Researcher: How can a nanobody grip a site where exposed strand backbone and a few hydrophobic side chains lie among acidic residues? The target is a sulfite reductase from Desulfobulbaceae, possibly just one domain of it.

Target: MASIEYGGSSFSVDEDGFLTNGMEEWNEQWVEYVKSEEGITDMTDEHWKVINALQDYYKKNGIAPMVRILSKTTGFPLKRIYELFPSGPGKGACKMAGLPKPTGCV

Starting nanobody: QVQLVESGGGLVQAGDSLRLSCAASGRDFSKYNMGWFRQALGKEREFVAVISGNGAAKYYTDSVKGRFTISRDNAKNTVYLQMNSLKPEDTAVYYCARSDKGSIVAFSREENIDYWGQGTQVTVSS

The predicted pose of the binder on its target:
């Protein structure tokens, strides 16, 4: 429906900027777009640990994890997740991971 | 103090092209999302297009995608809207807009706009 153009790629997004086709459209340019929106200078192993945890959980369960589960899985307290993703686990990390807008991830 | 001044509006025929410009005053132009809204007579103001501060990301309303192109020249503090294949339904007052924070998607919500231009009339006749 609506789309973002970035780096020569076009991404279908909902009204909150989440990928409507989820991880099927997810790629390196999507990560770079969200990284720039978050003001993240460099992706670190901790960022990727969060992203991988979100993607793995979603592949298994069909929904995003609640923040309590994400924190337990990664070993990061919620405060650390906000330090890594300034917009938080939902609008920041879930969006970057290519998950649809979460109903339970805060 | 931020001022946004649109130019380039006018009367054209359907199928024609027109380029709008918006000159912005103030510092740090390249930090801010810039874009365009339009308001047809008797209708609510609607989002048209936005470009991120560094120009890397663009977002368009569906009705103009493929016909309109937004761009910016940060050295001149100017944002442009190239409007091709104009239709009578594109007739509106076009407003330049700036938001100080938020994503380019959030720009499409009028309540997130911090500064507005005065508007420039675009009229597309059949």
């Amino acid at each position: 429906m609506a789309s973002i153009e970035y780096g020569g790629s076009s991404f279908s997004v909902d009204e909150d900027g989440f990928l409507t086709n989820g991880m099927e459209e997810w790629n390196e340019q999507w990560v770079e777009y969200v990284k720039s929106e978050e003001g993240i200078t460099d992706m670190t192993d901790e960022h990727w640990k969060v992203i991988n945890a979100l993607q793995d959980y979603y592949k298994k369960n069909g929904i995003a994890p609640m923040v309590r589960i994400l924190s337990k899985t990664t070993g990061f307290p919620l405060k650390r997740i906000y330090e890594l993703f300034p917009s938080g686990p939902g609008k920041g990390a879930c969006k970057m991971a290519g998950l649809p807008k979460p109903t339970g991830c805060v | 103090q931020v001022q946004l001044v649109e130019s380039g509006g006018g009367l054209v025929q359907a199928g024609d092209s027109l380029r709008l410009s918006c000159a912005a005053s103030g510092r740090d132009f390249s930090k801010y999302n810039m874009g365009w809204f339009r308001q047809a007579l008797g209708k609510e103001r609607e989002f048209v297009a936005v470009i991120s501060g560094n120009g890397a990301a663009k977002y368009y309303t569906d009705s103009v995608k493929g016909r309109f192109t937004i761009s910016r020249d940060n050295a001149k503090n100017t944002v442009y809207l190239q409007m091709n294949s104009l239709k009578p339904e594109d007739t509106a007052v076009y407003y330049c807009a700036r938001s100080d924070k938020g994503s380019i998607v959030a720009f499409s919500r009028e309540e997130n706009i911090d500064y507005w231009g005065q508007g420039t009339q675009v009229t597309v006749s059949s």

Modeller: It starts with CDR2 along a target strand and CDR3 against a neighbouring loop and helix. Numbering is sequential along each chain. All structures and effects here are what a structure prediction model expects, and real binding may differ.

Researcher: What does histidine in place of Ile104 do? That CDR3 isoleucine rests on the target's Ile4.

Modeller: Predicted binding is greatly reduced, and no reliable pose emerges. A polar ring probably substitutes poorly in a hydrophobic contact.

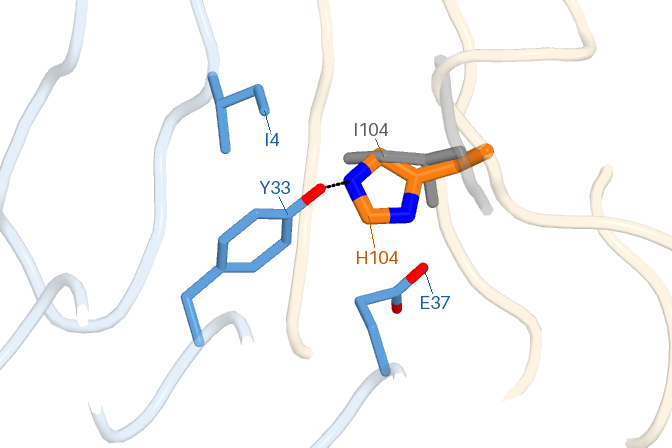
Histidine in place of the binder's Ile104, with the old side chain gray, the new one orange, and target Ile4, Tyr33 and Glu37 blue. The close-ups each come from a single predicted structure, whose polar contacts are dashed; some don't hold up in repeat predictions, and the text doesn't count them.

Researcher: And methionine in place of Ile104, at that same contact?

Modeller: Predicted binding is essentially unchanged. Methionine lies against the target's Tyr33 and makes a backbone hydrogen bond to its Glu37. Another nonpolar chain seems acceptable, even with different partners.

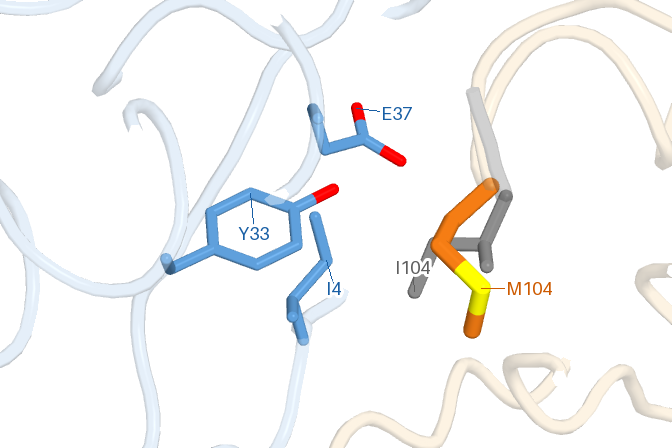
Methionine in place of Ile104, with target Ile4, Tyr33 and Glu37.

Researcher: What about arginine in place of Ile104?

Modeller: That leaves predicted binding sharply reduced, with no trustworthy placement. Despite the target's nearby acids, this position appears to need hydrophobic character.

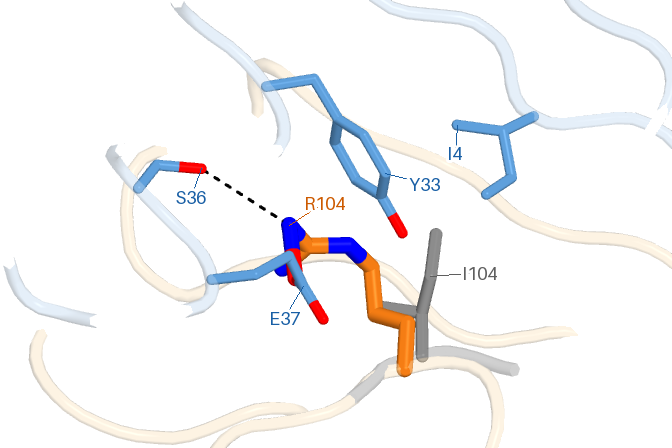
Arginine in place of Ile104, with target Ile4, Tyr33, Ser36 and Glu37.

Researcher: In CDR2, Lys58 hydrogen-bonds to the target's Glu5, backbone to backbone. How does histidine in place of Lys58 fare?

Modeller: Predicted binding is reduced, and the pose becomes uncertain. Histidine could make the same backbone bond, so that contact doesn't explain it. Losing a positive charge near Glu5 may matter.

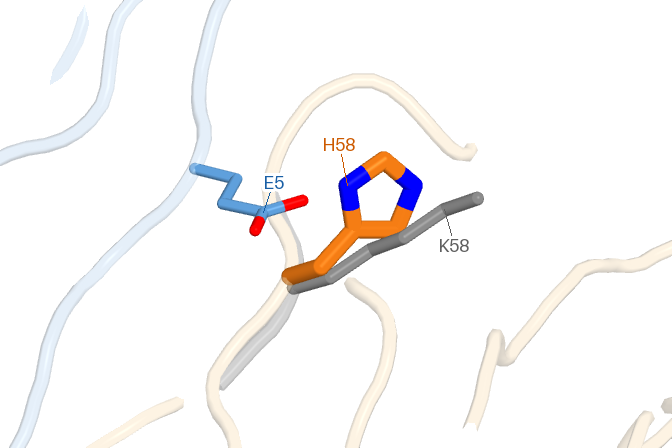
Histidine in place of Lys58, with target Glu5.

Researcher: Ser103 in CDR3 only grazes the target's Glu37. What follows from aspartate in place of Ser103?

Modeller: Little: predicted binding stays about the same. The aspartate brings a like charge close to Glu37, which this loop position apparently tolerates.

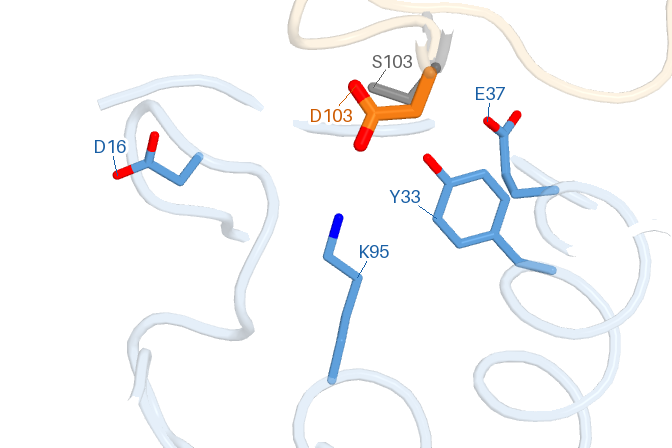
Aspartate in place of Ser103, with target Asp16, Tyr33, Glu37 and Lys95.

Researcher: Consider glycine in place of Ala56, the CDR2 residue that sits against the target's Tyr6.

Modeller: Predicted binding is about level. Glycine merely brushes the target's Glu5, Tyr6 and Gly7, suggesting that the alanine methyl contributes little.

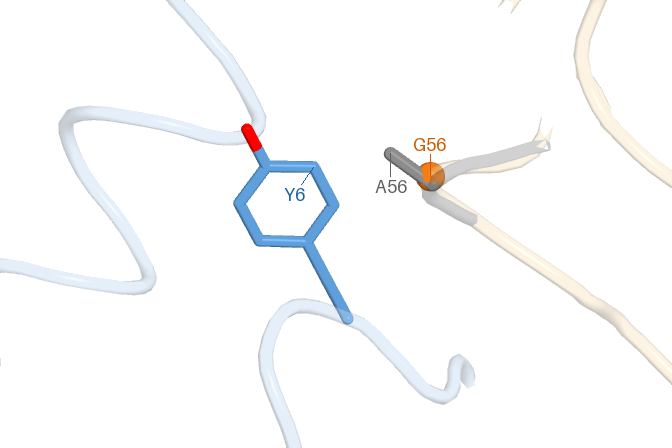
Glycine in place of Ala56, with target Tyr6.

Researcher: What about glutamate in place of Ser103, the serine at the fringe of the target's Glu37?

Modeller: Predicted binding is improved, and this candidate becomes the reference. Glutamate itself still hardly meets Glu37. The binder's Ile104 trades the target's Ile4 for Tyr33 and gains a backbone hydrogen bond to Glu37, while the binder's Lys65 loses its hydrogen bond to the target's Ser3. The loop may sit better, but Met104 had similar contacts without benefit, so the cause is unclear.

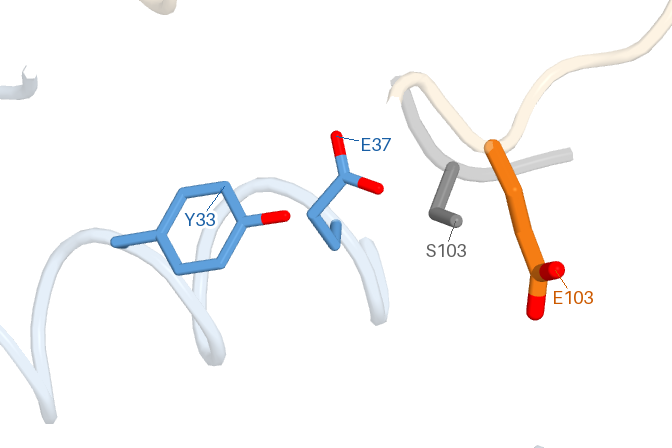
Glutamate in place of Ser103, with target Tyr33 and Glu37.

Researcher: Ala57 in CDR2 leans on the target's Tyr33. What happens with glycine in place of Ala57?

Modeller: Predicted binding is heavily reduced. Glycine only skims the target's Glu5 and Tyr6. The binder's Tyr60 loses a backbone hydrogen bond to target Ser3, its Tyr59 leaves target Val13, and its Val105 swaps target Asp16 for Glu15. The methyl probably helps seat CDR2, and glycine's flexibility may loosen it further.

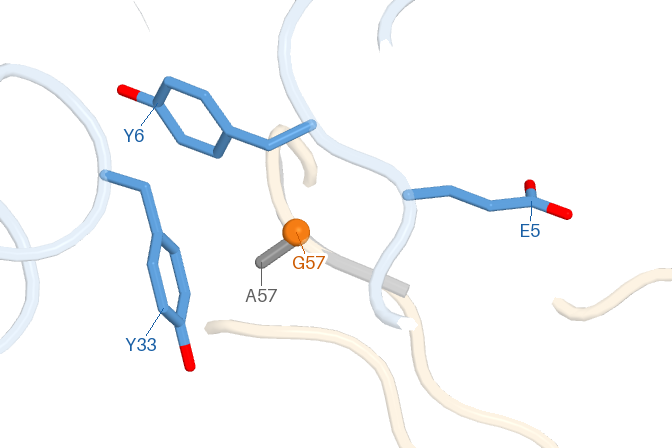
Glycine in place of Ala57, with target Glu5, Tyr6 and Tyr33.

Researcher: And isoleucine in place of Val105? In the reference, this CDR3 valine contacts the target's Ile4, Asp16 and Gly17.

Modeller: The mutation gives reduced predicted binding. Isoleucine keeps Ile4 and Gly17 but not Asp16, and the binder's Tyr59 comes away from the target's Ser3 and Val13. There may be too little room for an extra carbon.

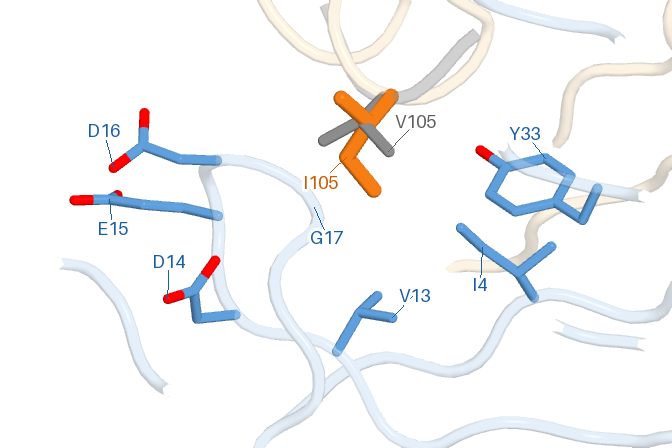
Isoleucine in place of Val105, with target residues including Ile4, Asp16 and Gly17.

Researcher: Gly102 in CDR3 scarcely reaches the target's Glu37. Does asparagine in place of Gly102 matter?

Modeller: Predicted binding is effectively unchanged, and asparagine is just as peripheral. The binder's Lys65 regains its hydrogen bond to target Ser3 and its Ile104 regains target Ile4, with no clear benefit. The reference stands.

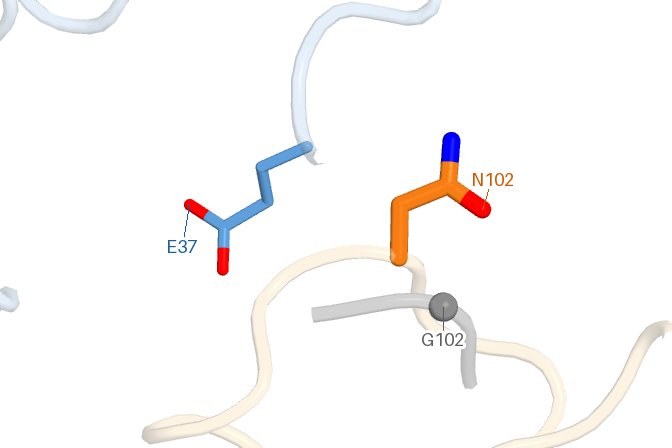
Asparagine in place of Gly102, with target Glu37.

Researcher: Tyr59 in CDR2 covers the target's Ala2, Ser3, Ile4 and Val13. What about glutamate in place of Tyr59?

Modeller: Predicted binding is reduced. Glutamate makes only glancing contact with Ala2 and Ser3. The binder's Tyr60 loses its backbone bond to Ser3 and its Lys65 stops resting there, although its Ile104 picks up Ile4. A carboxylate probably suits this largely nonpolar patch poorly.

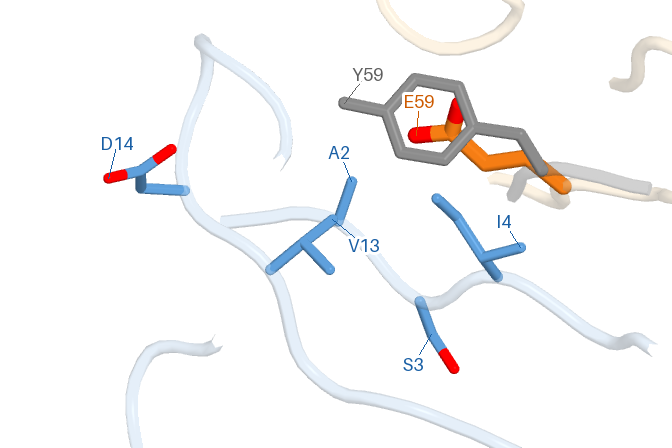
Glutamate in place of Tyr59, with target residues including Ala2, Ser3, Ile4 and Val13.

Researcher: How about aspartate in place of Lys58, the backbone partner of the target's Glu5?

Modeller: Here predicted binding is severely reduced, and the complex has no dependable pose. An acid may repel Glu5, and aspartate is a poor strand former. Together with the histidine result, this suggests that the lysine side chain matters.

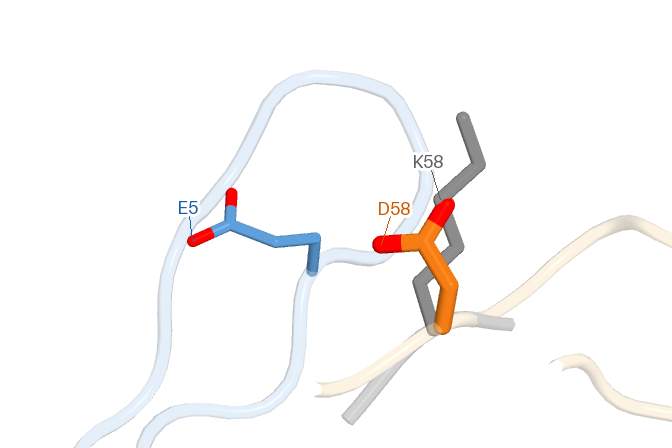
Aspartate in place of Lys58, with target Glu5.

Researcher: And valine in place of Ala57, where the methyl meets the target's Tyr33?

Modeller: This candidate has improved predicted binding and becomes the reference, keeping Glu103. Valine touches both Tyr6 and Tyr33 of the target. The order of glycine, alanine and valine suggests that filling the space by these rings helps, as may valine's preference for an extended backbone.

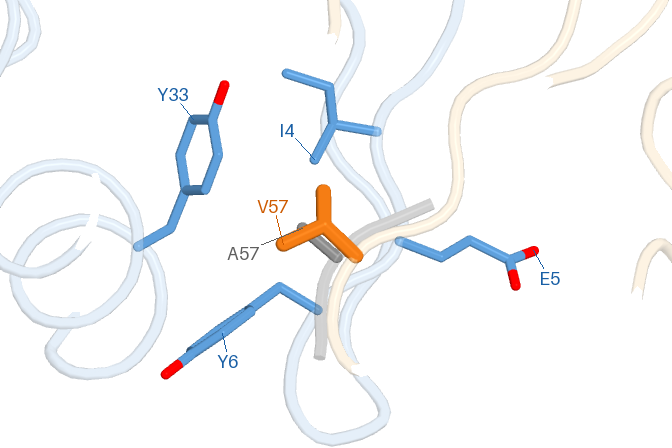
Valine in place of Ala57, with target Ile4, Glu5, Tyr6 and Tyr33.

Researcher: On that background, what does isoleucine in place of Val105 do? The valine still meets the target's Ile4, Asp16 and Gly17.

Modeller: Predicted binding is again reduced. Isoleucine holds Ile4 and Gly17 and loses Asp16, as before. The repeat supports a size limit beside this target loop.

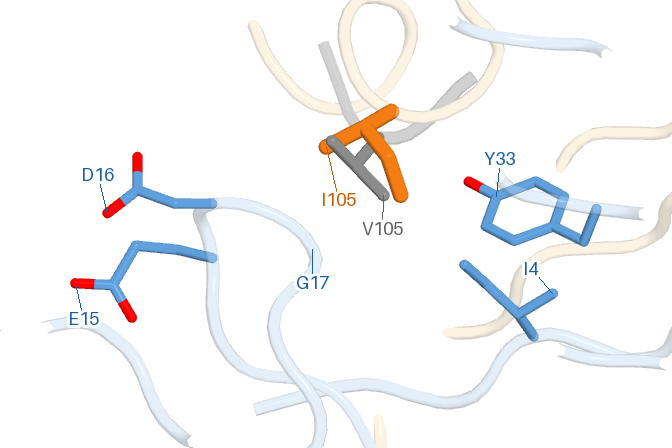
Isoleucine in place of Val105, with target residues including Ile4, Asp16 and Gly17.

Researcher: And glutamate in place of Tyr59 on this reference, where tyrosine spans the same target patch?

Modeller: Predicted binding is reduced by a wide margin. Glutamate now lies against the target's Ala2 and Ile4, but reaching them isn't enough. Pressing a charge against nonpolar groups probably costs it favorable interactions with water.

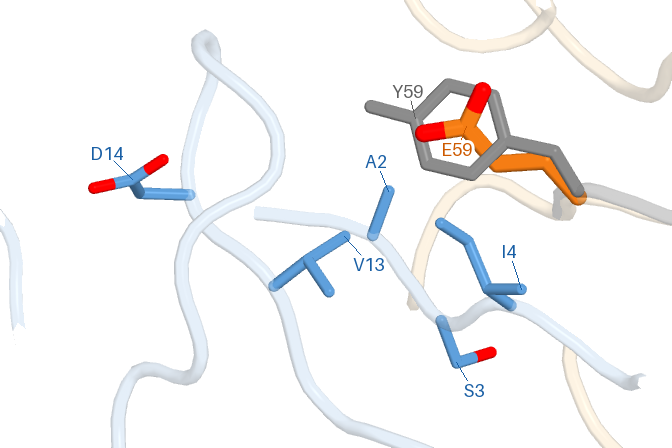
Glutamate in place of Tyr59, with target residues including Ala2, Ser3, Ile4 and Val13.

Researcher: Ala56 now only brushes the target's Glu5, Tyr6 and Gly7. What about aspartate in place of Ala56?

Modeller: There is no real change in predicted binding. Aspartate settles against Tyr6, yet like glycine it makes little difference. This looks like a permissive edge position.

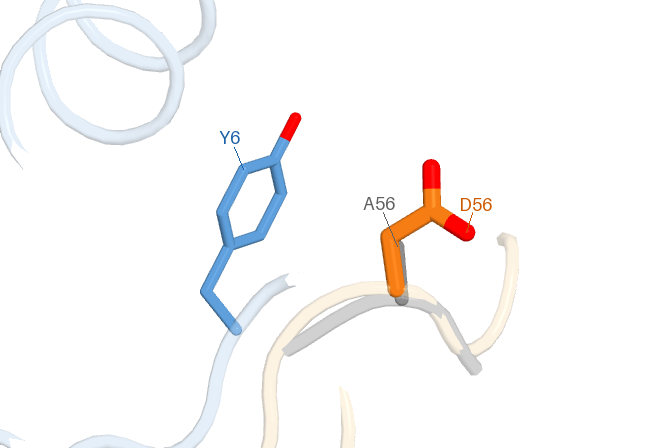
Aspartate in place of Ala56, with target Tyr6.

Researcher: What about methionine in place of Tyr59, whose ring lies over the target's Ala2, Ser3, Ile4 and Val13?

Modeller: Predicted binding is improved, making this the reference. Methionine contacts Ala2 and Ile4, just as glutamate did on this background, so its flexible, uncharged chain probably suits them better. Elsewhere, the binder's Glu103 loses both a like-charge approach to target Glu37 and a salt bridge to target Lys95 that it had in the preceding reference. The net effect of that shift is unclear.

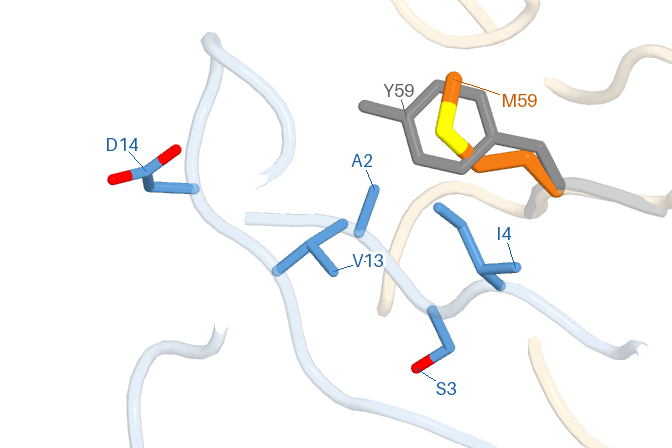
Methionine in place of Tyr59, with target residues including Ala2, Ser3, Ile4 and Val13.

Researcher: Which design comes out best overall?

Modeller: The one carrying Val57, Met59 and Glu103. Its predicted binding is greatly improved over the start, and its modelled interface is confident.

Final nanobody: QVQLVESGGGLVQAGDSLRLSCAASGRDFSKYNMGWFRQALGKEREFVAVISGNGAVKMYTDSVKGRFTISRDNAKNTVYLQMNSLKPEDTAVYYCARSDKGEIVAFSREENIDYWGQGTQVTVSS

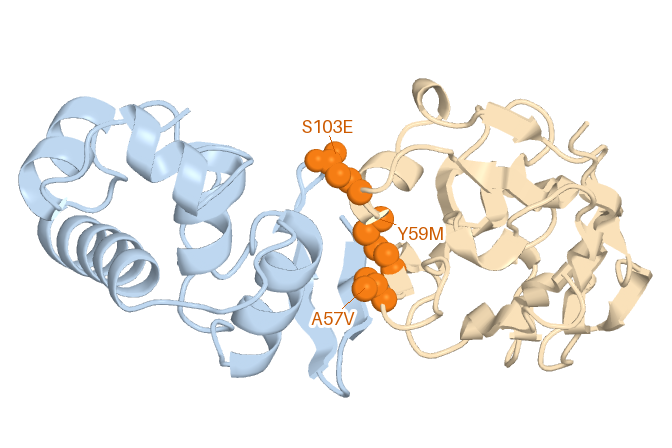
The final complex, with the target pale blue, the binder pale orange and the side chains that differ from the start as orange spheres.

Researcher: So what does this target want from a binder?

Modeller: The predictions favor backbone pairing along its first residues, flanked by well-fitted nonpolar side chains. The binder's Lys58, Tyr60 and Asp62 bond to the backbone of target Glu5, Ser3 and Met1 respectively, and its Lys65 hydrogen-bonds to target Ser3 and Ser10.

On the binder, they favor valine at 57 against the target's Tyr6 and Tyr33, methionine at 59 over its Ala2 and Ile4, isoleucine or methionine at 104 against its Tyr33, and compact valine at 105 by its Gly17. Glutamate is preferred at 103, where it finally forms a salt bridge with target Lys91, though that bridge isn't shown to cause its benefit. Binder positions 56 and 102 tolerate the mutations tried.

The predictions argue against glycine at 57, histidine or aspartate at 58, glutamate at 59, histidine or arginine at 104, and the bulkier isoleucine at 105.